# A nanobody against a Ktedonobacterales ribokinase

Target, a ribokinase from Ktedonobacterales (possibly one domain of it): MSRQPDFLTLGHVTRDVQADGSFTLGGTVTFAAQTAYHLGLAVAVVTCADAEVARLLLEALPGIALQICPSPQTTTFANRYHEGFRTQYLYERAVDIVETDIPWIGVTALALFSLVL

Starting nanobody: QVQLVESGGGLVQAGGSLRLSCAASGSIFGQFNVGWYRQAPGKQRELVAVIKRGKTEKYADSVEGRSTISSDNAKNTVYLQLSSLKPEDTAVYYCNAFQRMKGAGFSLTFYWGQGTQVTVSS

Structure prediction before any mutation:
């Protein structure tokens, strides 16, 4: 049974692709949610992602309430390092999170994160 | 780094069975959940089964009663037994491993194998 969240965070989950085909799901939204969860808060996340990433988040974050707006793409980056320089490539970008996606009821604290640039 | 290699796919008649294997290059039990996913042409990759910490099993509705996920910790291998196969089970089957958070973990890293093709003819 879900309860009203103590902590709501919103922003794009990001897929960071490695050269070997593995990837990390990140974005400040996932880090903030995990931290608040481990502090004992009832946590909710609002993000936009494709169906695969939505499923992976559900499997990886079972104690966190996920509100995932369907998107044809998930915000996806790759980082390449060359001679001490980092180049960040944006491969895909999720749809924007809009106000109607935000469940304002009962929120004790709100952590906002803008779209990943 | 964890590398995963799937094997055991192939062509099988409807009603048949296959056992898929996911062999890991590094120690995965106790730290990782392992899942089997599949991707049919033109579709998104979908969950088939997951085994958590080598013990707790969870199945998608589409394969419940027709599949068993298990692990052999000594061989660092997770198995997916498929039975009563149907043409709609035709897909590339992938295993993945993702690390459970320990305390305040920040990264959700997913390791995937290359996939093994399962083709079910009618």
């Amino acid at each position: 049974m879900s309860r009203q969240p103590d902590f709501l965070t919103l922003g794009h989950v990001t897929r960071d692709v490695q050269a070997d085909g593995s990837f990390t799901l990140g974005g400040t939204v996932t880090f903030a949610a995990q931290t608040a969860y481990h502090l004992g808060l009832a946590v909710a996340v609002v993000t936009c992602a494709d169906a695969e990433v939505a499923r992976l988040l559900l499997e990886a974050l079972p104690g966190i309430a996920l509100q995932i707006c369907p998107s044809p793409q998930t915000t996806t980056f790759a980082n390449r390092y060359h001679e001490g320089f980092r180049t960040q490539y944006l491969y895909e970008r999720a749809v924007d999170i809009v106000e109607t996606d935000i469940p304002w009821i009962g929120v004790t604290a709100l952590a906002l994160f803008s779209l990943v640039l | 780094q964890v590398q995963l290699v799937e094997s055991g796919g192939g062509l099988v008649q409807a009603g048949g069975s296959l056992r898929l294997s996911c062999a890991a290059s590094g120690s995965i039990f106790g730290q990782f959940n392992v899942g089997w996913y599949r991707q049919a042409p033109g579709k998104q990759r979908e969950l088939v089964a997951v085994i958590k910490r080598g013990k707790t099993e969870k199945y998608a509705d589409s394969v419940e009663g027709r599949s068993t996920i298990s692990s052999d910790n000594a061989k660092n291998t997770v198995y997916l037994q498929l039975s009563s196969l149907k043409p709609e089970d035709t897909a590339v089957y992938y295993c993945n491993a993702f690390q459970r958070m320990k305390g305040a973990g920040f990264s959700l890293t997913f390791y995937w194998g290359q996939g093994t093709q399962v083709t079910v003819s009618s």

The site comprised a strand running from the target's Gly21 to Leu25, one helix carrying Gln34, Thr35 and His38, and another carrying Glu52, Arg55, Leu56, Glu59 and Ala60, with Leu61 in the loop just beyond. The nanobody met it mainly through its third binding loop, CDR3, with further contacts from CDR2 and the framework. Residues are numbered sequentially along each chain, without an antibody numbering scheme.

All structures and binding effects here were computed, and none was measured in a laboratory. Each round made one substitution in the template, the best design up to that point.

## CDR3 across the site

Round 1 changed the nanobody's Ala104 to Pro, which was flagged as probably far looser than the template. Ala104 had only grazed the target's His38, and the variant could not be placed reliably on the target. So small a contact hardly explained the loss. Proline restricts the backbone and removes its amide hydrogen, which may have disturbed this turn of CDR3.

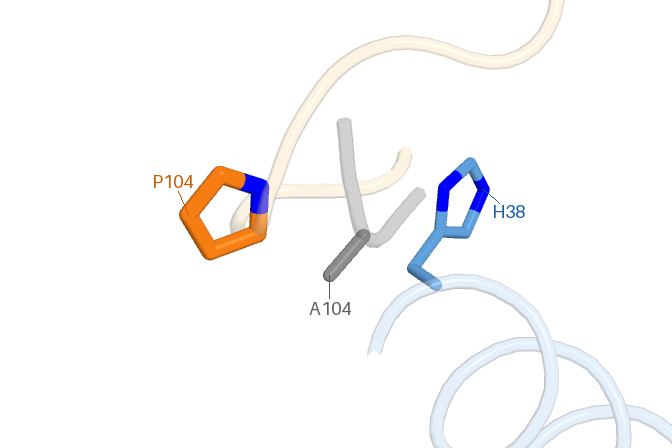
Ala104 to Pro near the target's His38, overlaid on the earlier pose, with the old side chain gray, the new one orange and target residues blue. Only one of the repeated predictions is pictured each time, with dashes for its possible hydrogen bonds; the text goes by what most predictions agree on, which may be fewer bonds.

Versus the template, Phe110 to Tyr in round 2 was predicted to bind far worse. The nanobody's Phe110 had paired its backbone with the target's Phe23 and packed against Phe23, Leu25 and Leu56. With tyrosine, no dependable binding pose emerged. The only addition was a hydroxyl, suggesting that this hydrophobic patch had little room for it or no partner to offer it.

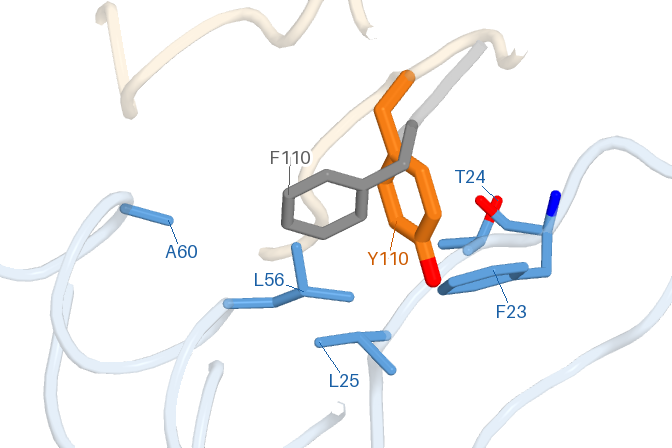
Phe110 to Tyr, overlaid on the earlier pose, with the target's Phe23, Thr24, Leu25, Leu56 and Ala60.

In round 3, Phe98 to Leu was expected to weaken binding severely. This CDR3 ring had rested on the target's Glu59 and Ala60, and the leucine variant had no trustworthy pose. Leucine is also hydrophobic, so the position probably depended on the ring's size or flat shape as well.

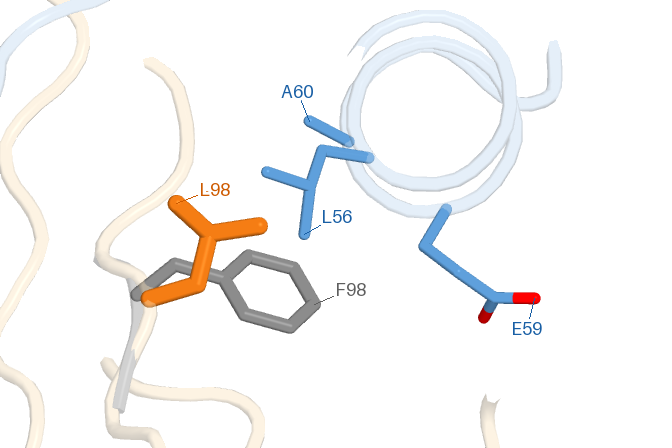
Phe98 to Leu, overlaid on the earlier pose, beside the target's Leu56, Glu59 and Ala60.

When it came to Gly105 to Ser in round 4, modelled binding got much worse. The nanobody's Gly105 had just brushed the target's Gln34, and the variant's placement was uncertain. The contacts offered no explanation. Glycine reaches backbone angles that other residues find costly, and the loop may have relied on that freedom.

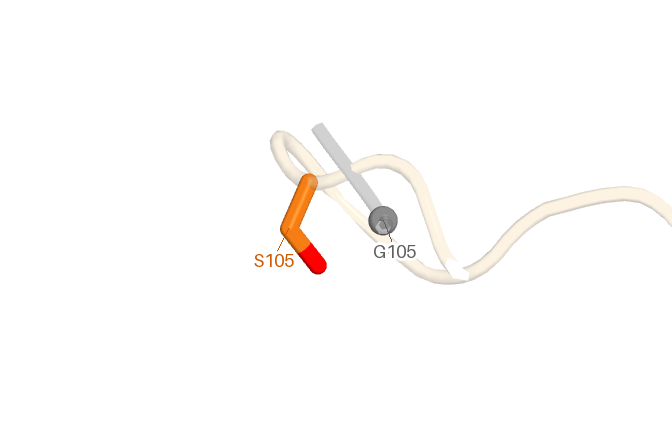
Gly105 to Ser, overlaid on the earlier pose, with no target residue near enough to draw.

Round 5 tried Phe98 to Pro, flagged as probably much looser than the template. No convincing pose replaced the one in which the nanobody's ring lay on the target's Glu59 and Ala60. Like leucine, proline presumably covered too little of that helix, and it may also have strained the base of CDR3.

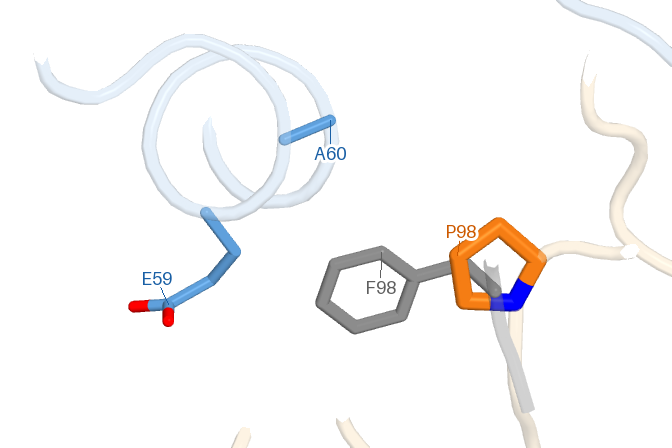
Phe98 to Pro, overlaid on the earlier pose, next to the target's Glu59 and Ala60.

Compared with the template, Met101 to Asn in round 6 bound far worse in the prediction. The nanobody's Met101 had packed against the target's Gln34, His38 and Leu61, linking a helix to the loop across from it. The variant found no reliable arrangement on the target. Short, polar asparagine was probably a poor stand-in for a flexible nonpolar chain that could reach all three.

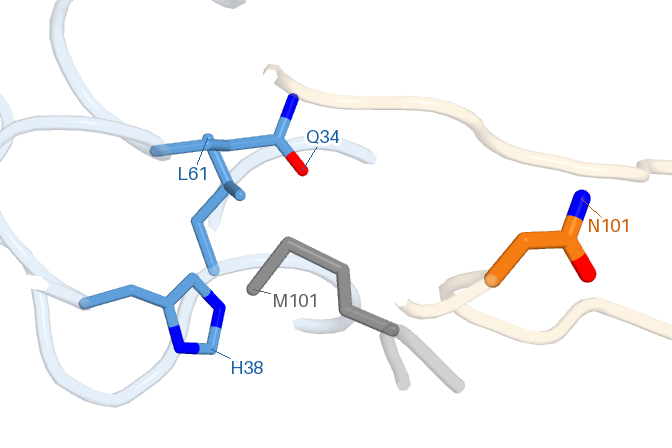
Met101 to Asn, overlaid on the earlier pose, among the target's Gln34, His38 and Leu61.

## Along the target's strand

In round 7, Ser107 to Asn was expected to improve binding, and the variant became the template. The nanobody's Ser107 had made only glancing contact with the target's Thr24 and Phe31, whereas asparagine packed against Thr24. Its extra length may have given a better fit to the strand while keeping the position polar and uncharged. The predicted gain came despite two lost contacts with the target's His38: the packing of Met101 and a hydrogen bond from the backbone of Gly103.

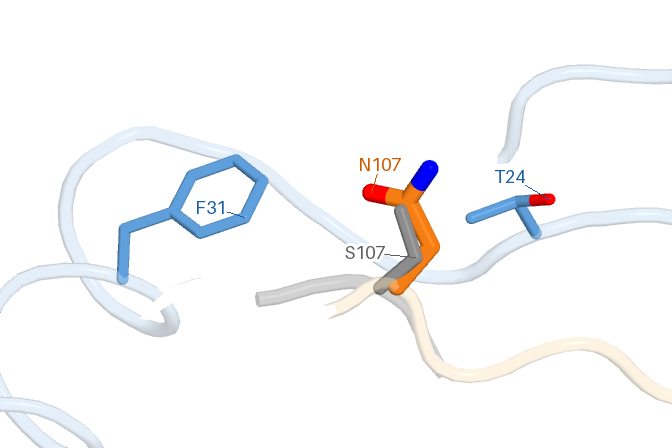
Ser107 to Asn beside the target's Thr24 and Phe31.

With Phe110 to Val in round 8, computed binding fell sharply. The nanobody's phenylalanine had still held its backbone pairing with the target's Phe23 and its packing on Phe23, Leu25 and Leu56, but the valine variant gave no credible pose. Valine suits strands and is hydrophobic, so the likely problem was that it was too short to fill the patch.

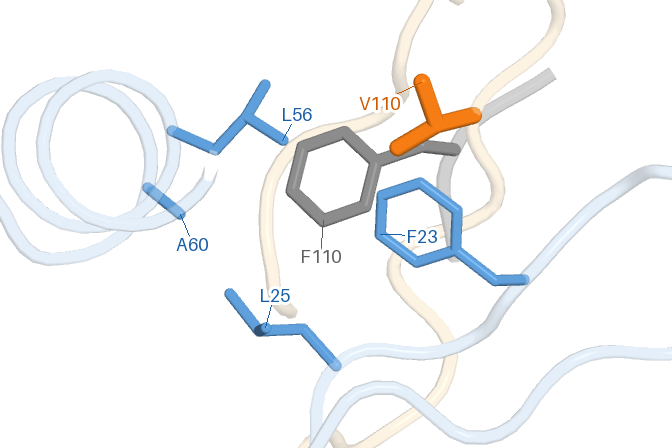
Phe110 to Val among the target's Phe23, Leu25, Leu56 and Ala60.

Round 9 changed Asn107 to Asp, flagged as probably far looser than the template. The nanobody's asparagine had packed on the target's Thr24, while the aspartate variant could not be positioned with confidence. The two side chains are nearly the same shape, which pointed to the new negative charge or the loss of the amide's hydrogen-bond donor.

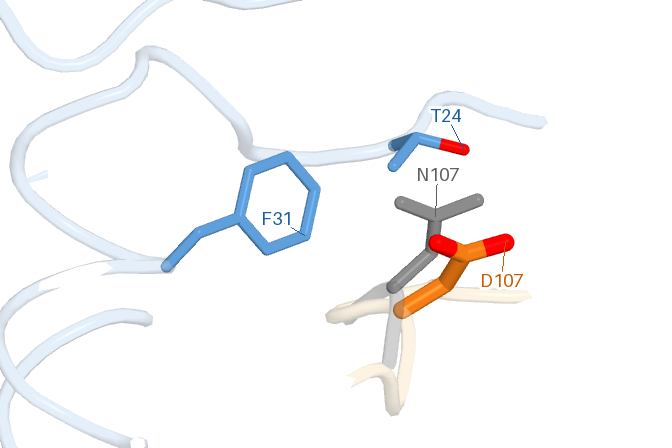
Asn107 to Asp near the target's Thr24 and Phe31.

Round 10 repeated Phe110 to Tyr, now alongside Asn107, and versus the template it was again predicted to bind far worse. The nanobody's phenylalanine had the same contacts with the target's Phe23, Leu25 and Leu56, and tyrosine again left the pose unresolved. The change at 107 had apparently made the hydroxyl no easier to accommodate.

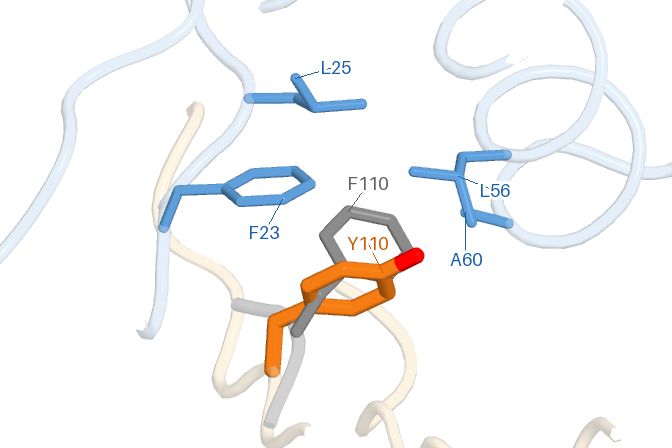
Phe110 to Tyr, overlaid on the earlier pose, with the target's Phe23, Leu25, Leu56 and Ala60.

## Between the helices and the strand

In round 11, Phe98 to Arg was expected to weaken binding greatly. In principle, arginine on the nanobody could have paired with the target's Glu59, but no reliable pose appeared to replace the ring's packing on Glu59 and Ala60. Together with leucine and proline, this suggested a need for a broad nonpolar face that a complementary charge could not meet.

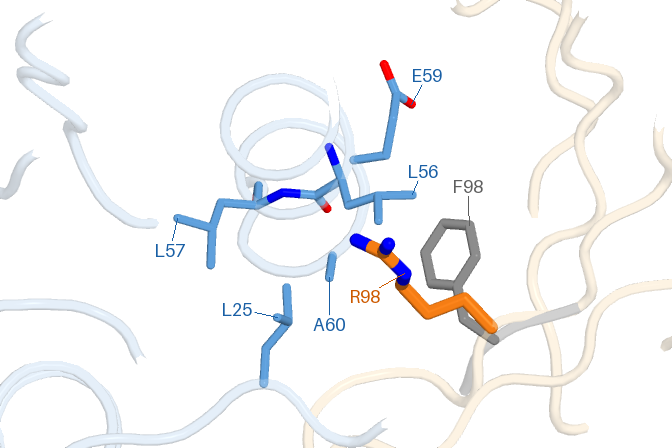
Phe98 to Arg, overlaid on the earlier pose, near the target's Leu25, Leu56, Leu57, Glu59 and Ala60.

As for Arg100 to Tyr in round 12, predicted binding got far worse. The nanobody's Arg100 had scarcely touched the target's Ala60, and the variant's position on the target was unclear. That contact did not account for the result. A rigid ring may have fitted poorly here, or the positive charge may have been useful near the acidic Glu59.

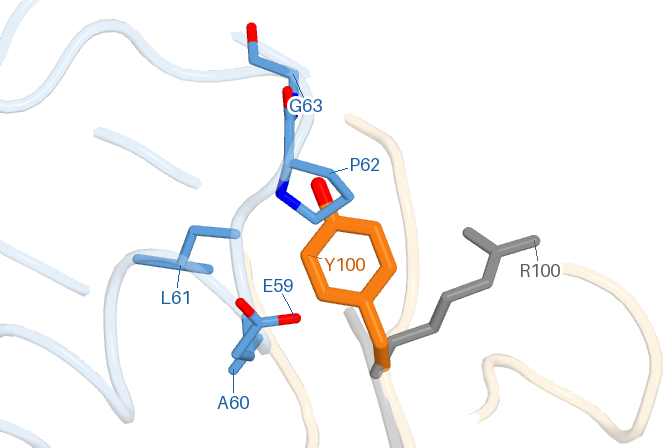
Arg100 to Tyr, overlaid on the earlier pose, beside the target's stretch from Glu59 to Gly63.

Round 13 tested Phe110 to Ser, flagged as probably much looser than the template. Serine gave the nanobody almost nothing to set against the target's Phe23, Leu25 and Leu56, and no dependable pose was found. Tyrosine, valine and serine could all have made the backbone hydrogen bond to Phe23, so the position seemed to rely on the close fit of an unsubstituted ring.

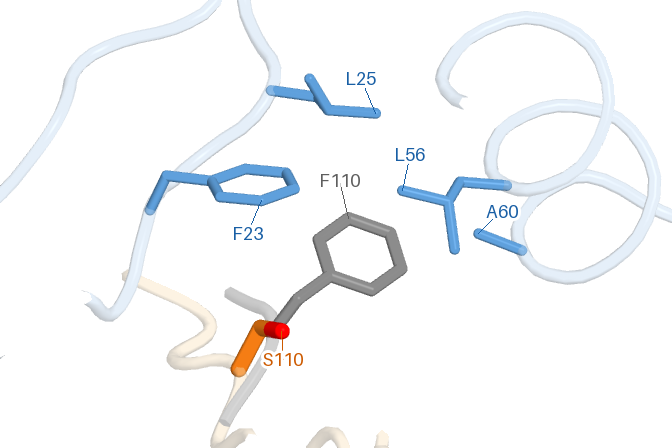
Phe110 to Ser, overlaid on the earlier pose, facing the target's Phe23, Leu25, Leu56 and Ala60.

Against the template, Leu108 to Phe in round 14 was computed to bind far worse. The nanobody's Leu108 had paired its backbone with the target's Leu25 and tucked its side chain against Leu25 and Leu61. The variant did not settle into a credible pose. Phenylalanine kept the nonpolar character but was probably too bulky or rigid for the space between those leucines.

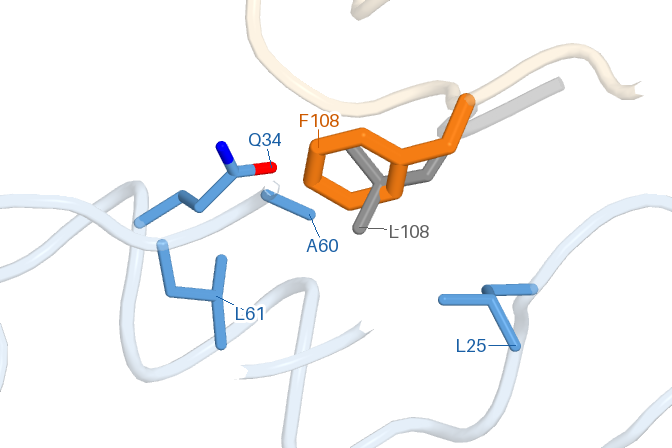
Leu108 to Phe among the target's Leu25, Gln34, Ala60 and Leu61.

In round 15, Ala104 to Asn was expected to weaken binding considerably. In this template the nanobody's Ala104 packed on the target's Thr35, and with asparagine the complex could not be modelled reliably. Since proline had also fared badly, the turn may have needed a small residue that neither crowded the helix nor constrained the backbone.

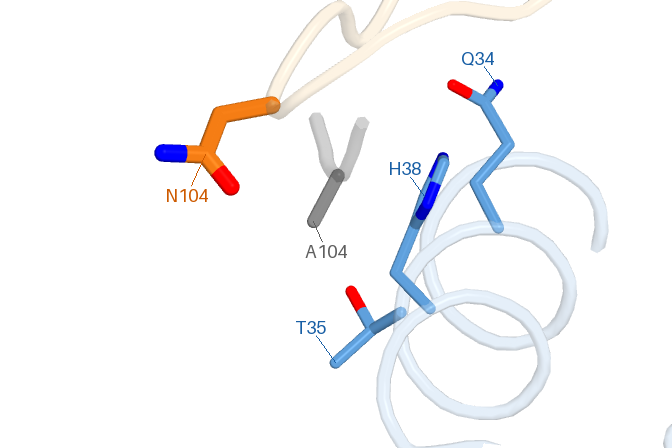
Ala104 to Asn against the target's Gln34, Thr35 and His38.

## CDR2 and the target's Glu59

When it came to Lys58 to Arg in round 16, modelled binding got far better, and the variant became the template. The nanobody's Lys58 had packed on the target's Glu59 and formed a salt bridge with it, but had also sat close to the target's positively charged Arg55. Arginine kept both interactions with Glu59, and the close approach of like charges disappeared. Relief of that repulsion probably contributed, perhaps along with the good geometric match between a flat guanidinium group and a carboxylate.

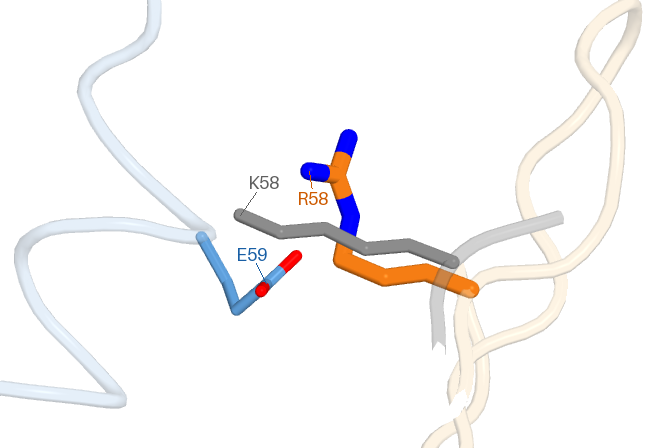
Lys58 to Arg beside the target's Glu59.

Round 17 changed Lys52 to Arg, flagged as probably far looser than the template. The nanobody's Lys52 had also formed a salt bridge with the target's Glu59, yet this variant yielded no trustworthy pose. The charge was unchanged, and the contacts did not explain why the same exchange went so differently here. A second guanidinium group may have been hard to fit around one glutamate.

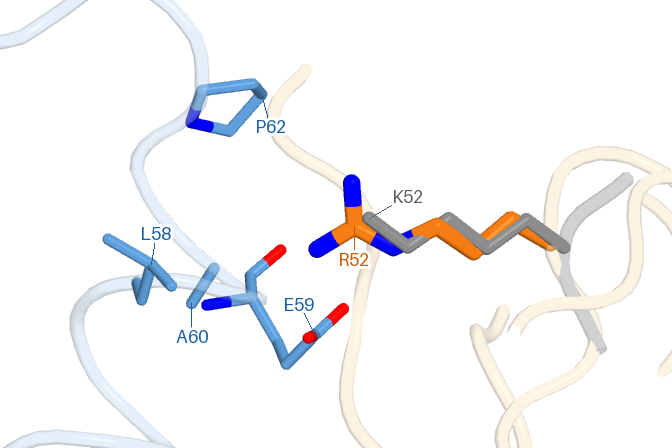
Lys52 to Arg, overlaid on the earlier pose, near the target's Leu58, Glu59, Ala60 and Pro62.

## CDR3 beside the target's Gln34

Versus the template, Phe106 to Val in round 18 was predicted to bind far worse. The backbone of the nanobody's Phe106 had hydrogen-bonded to the target's Gln34. Valine made no consistent contact with the target, and the nanobody's Thr109 also lost its hydrogen bond to the target's Thr24. Because the original contact used the backbone, the side chain probably mattered indirectly, by supporting the shape of the loop.

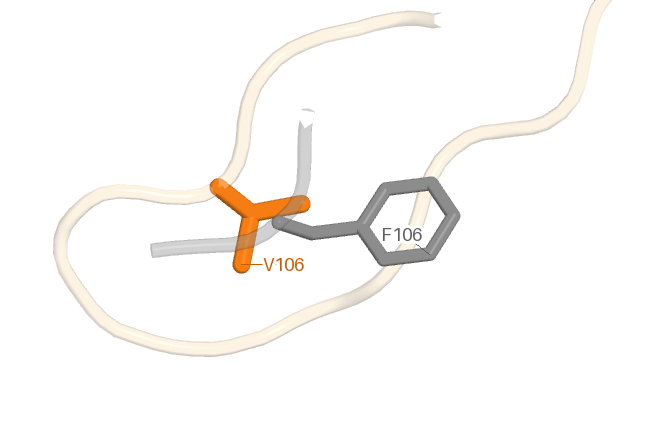
Phe106 to Val, with the old binder overlaid on the new pose and no target residue close enough to draw.

## What the target wants from a binder

The best design came from round 16 and carried two substitutions, Ser107 to Asn and Lys58 to Arg. It was predicted to bind far better than the starting nanobody, with moderate confidence in the modelled interface. Both His38 contacts lost in round 7 were present again in this model.

Final nanobody: QVQLVESGGGLVQAGGSLRLSCAASGSIFGQFNVGWYRQAPGKQRELVAVIKRGKTERYADSVEGRSTISSDNAKNTVYLQLSSLKPEDTAVYYCNAFQRMKGAGFNLTFYWGQGTQVTVSS

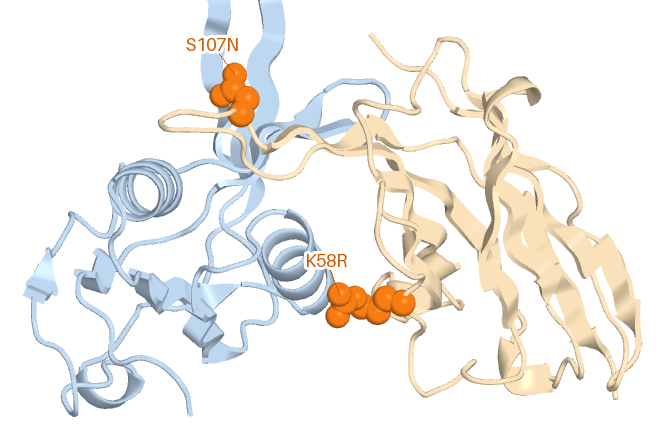
The final complex, with the target pale blue, the nanobody pale orange and the side chains that differ from the start shown as orange spheres.

The predictions favored a CDR3 that paired its backbone with the target's strand and fitted nonpolar side chains closely to the surface beside it. That meant Phe110 on the target's Phe23, Leu25 and Leu56, Leu108 against Leu25 and Leu61, Phe98 on Glu59 and Ala60, and Met101 reaching from Gln34 and His38 to Leu61. The framework's Tyr37, Leu47 and Trp112 extended the packing, and its Arg45 formed a salt bridge with the target's Glu52, though these positions were not varied.

Among the polar positions, the predictions favored neutral Asn107 against the target's Thr24, and Arg58 with Lys52 around the target's Glu59. They also favored keeping Arg100, Ala104, Gly105 and Phe106, which may have shaped the loop.

They argued against replacing the rings at 98, 106 and 110, even with tyrosine at 110, and against added bulk at 104, 105 or 108. A short polar residue at 101, a negative charge at 107 and arginine at 52 were likewise disfavored. Even conservative substitutions had large predicted effects in both directions, so each needed judging in its own surroundings.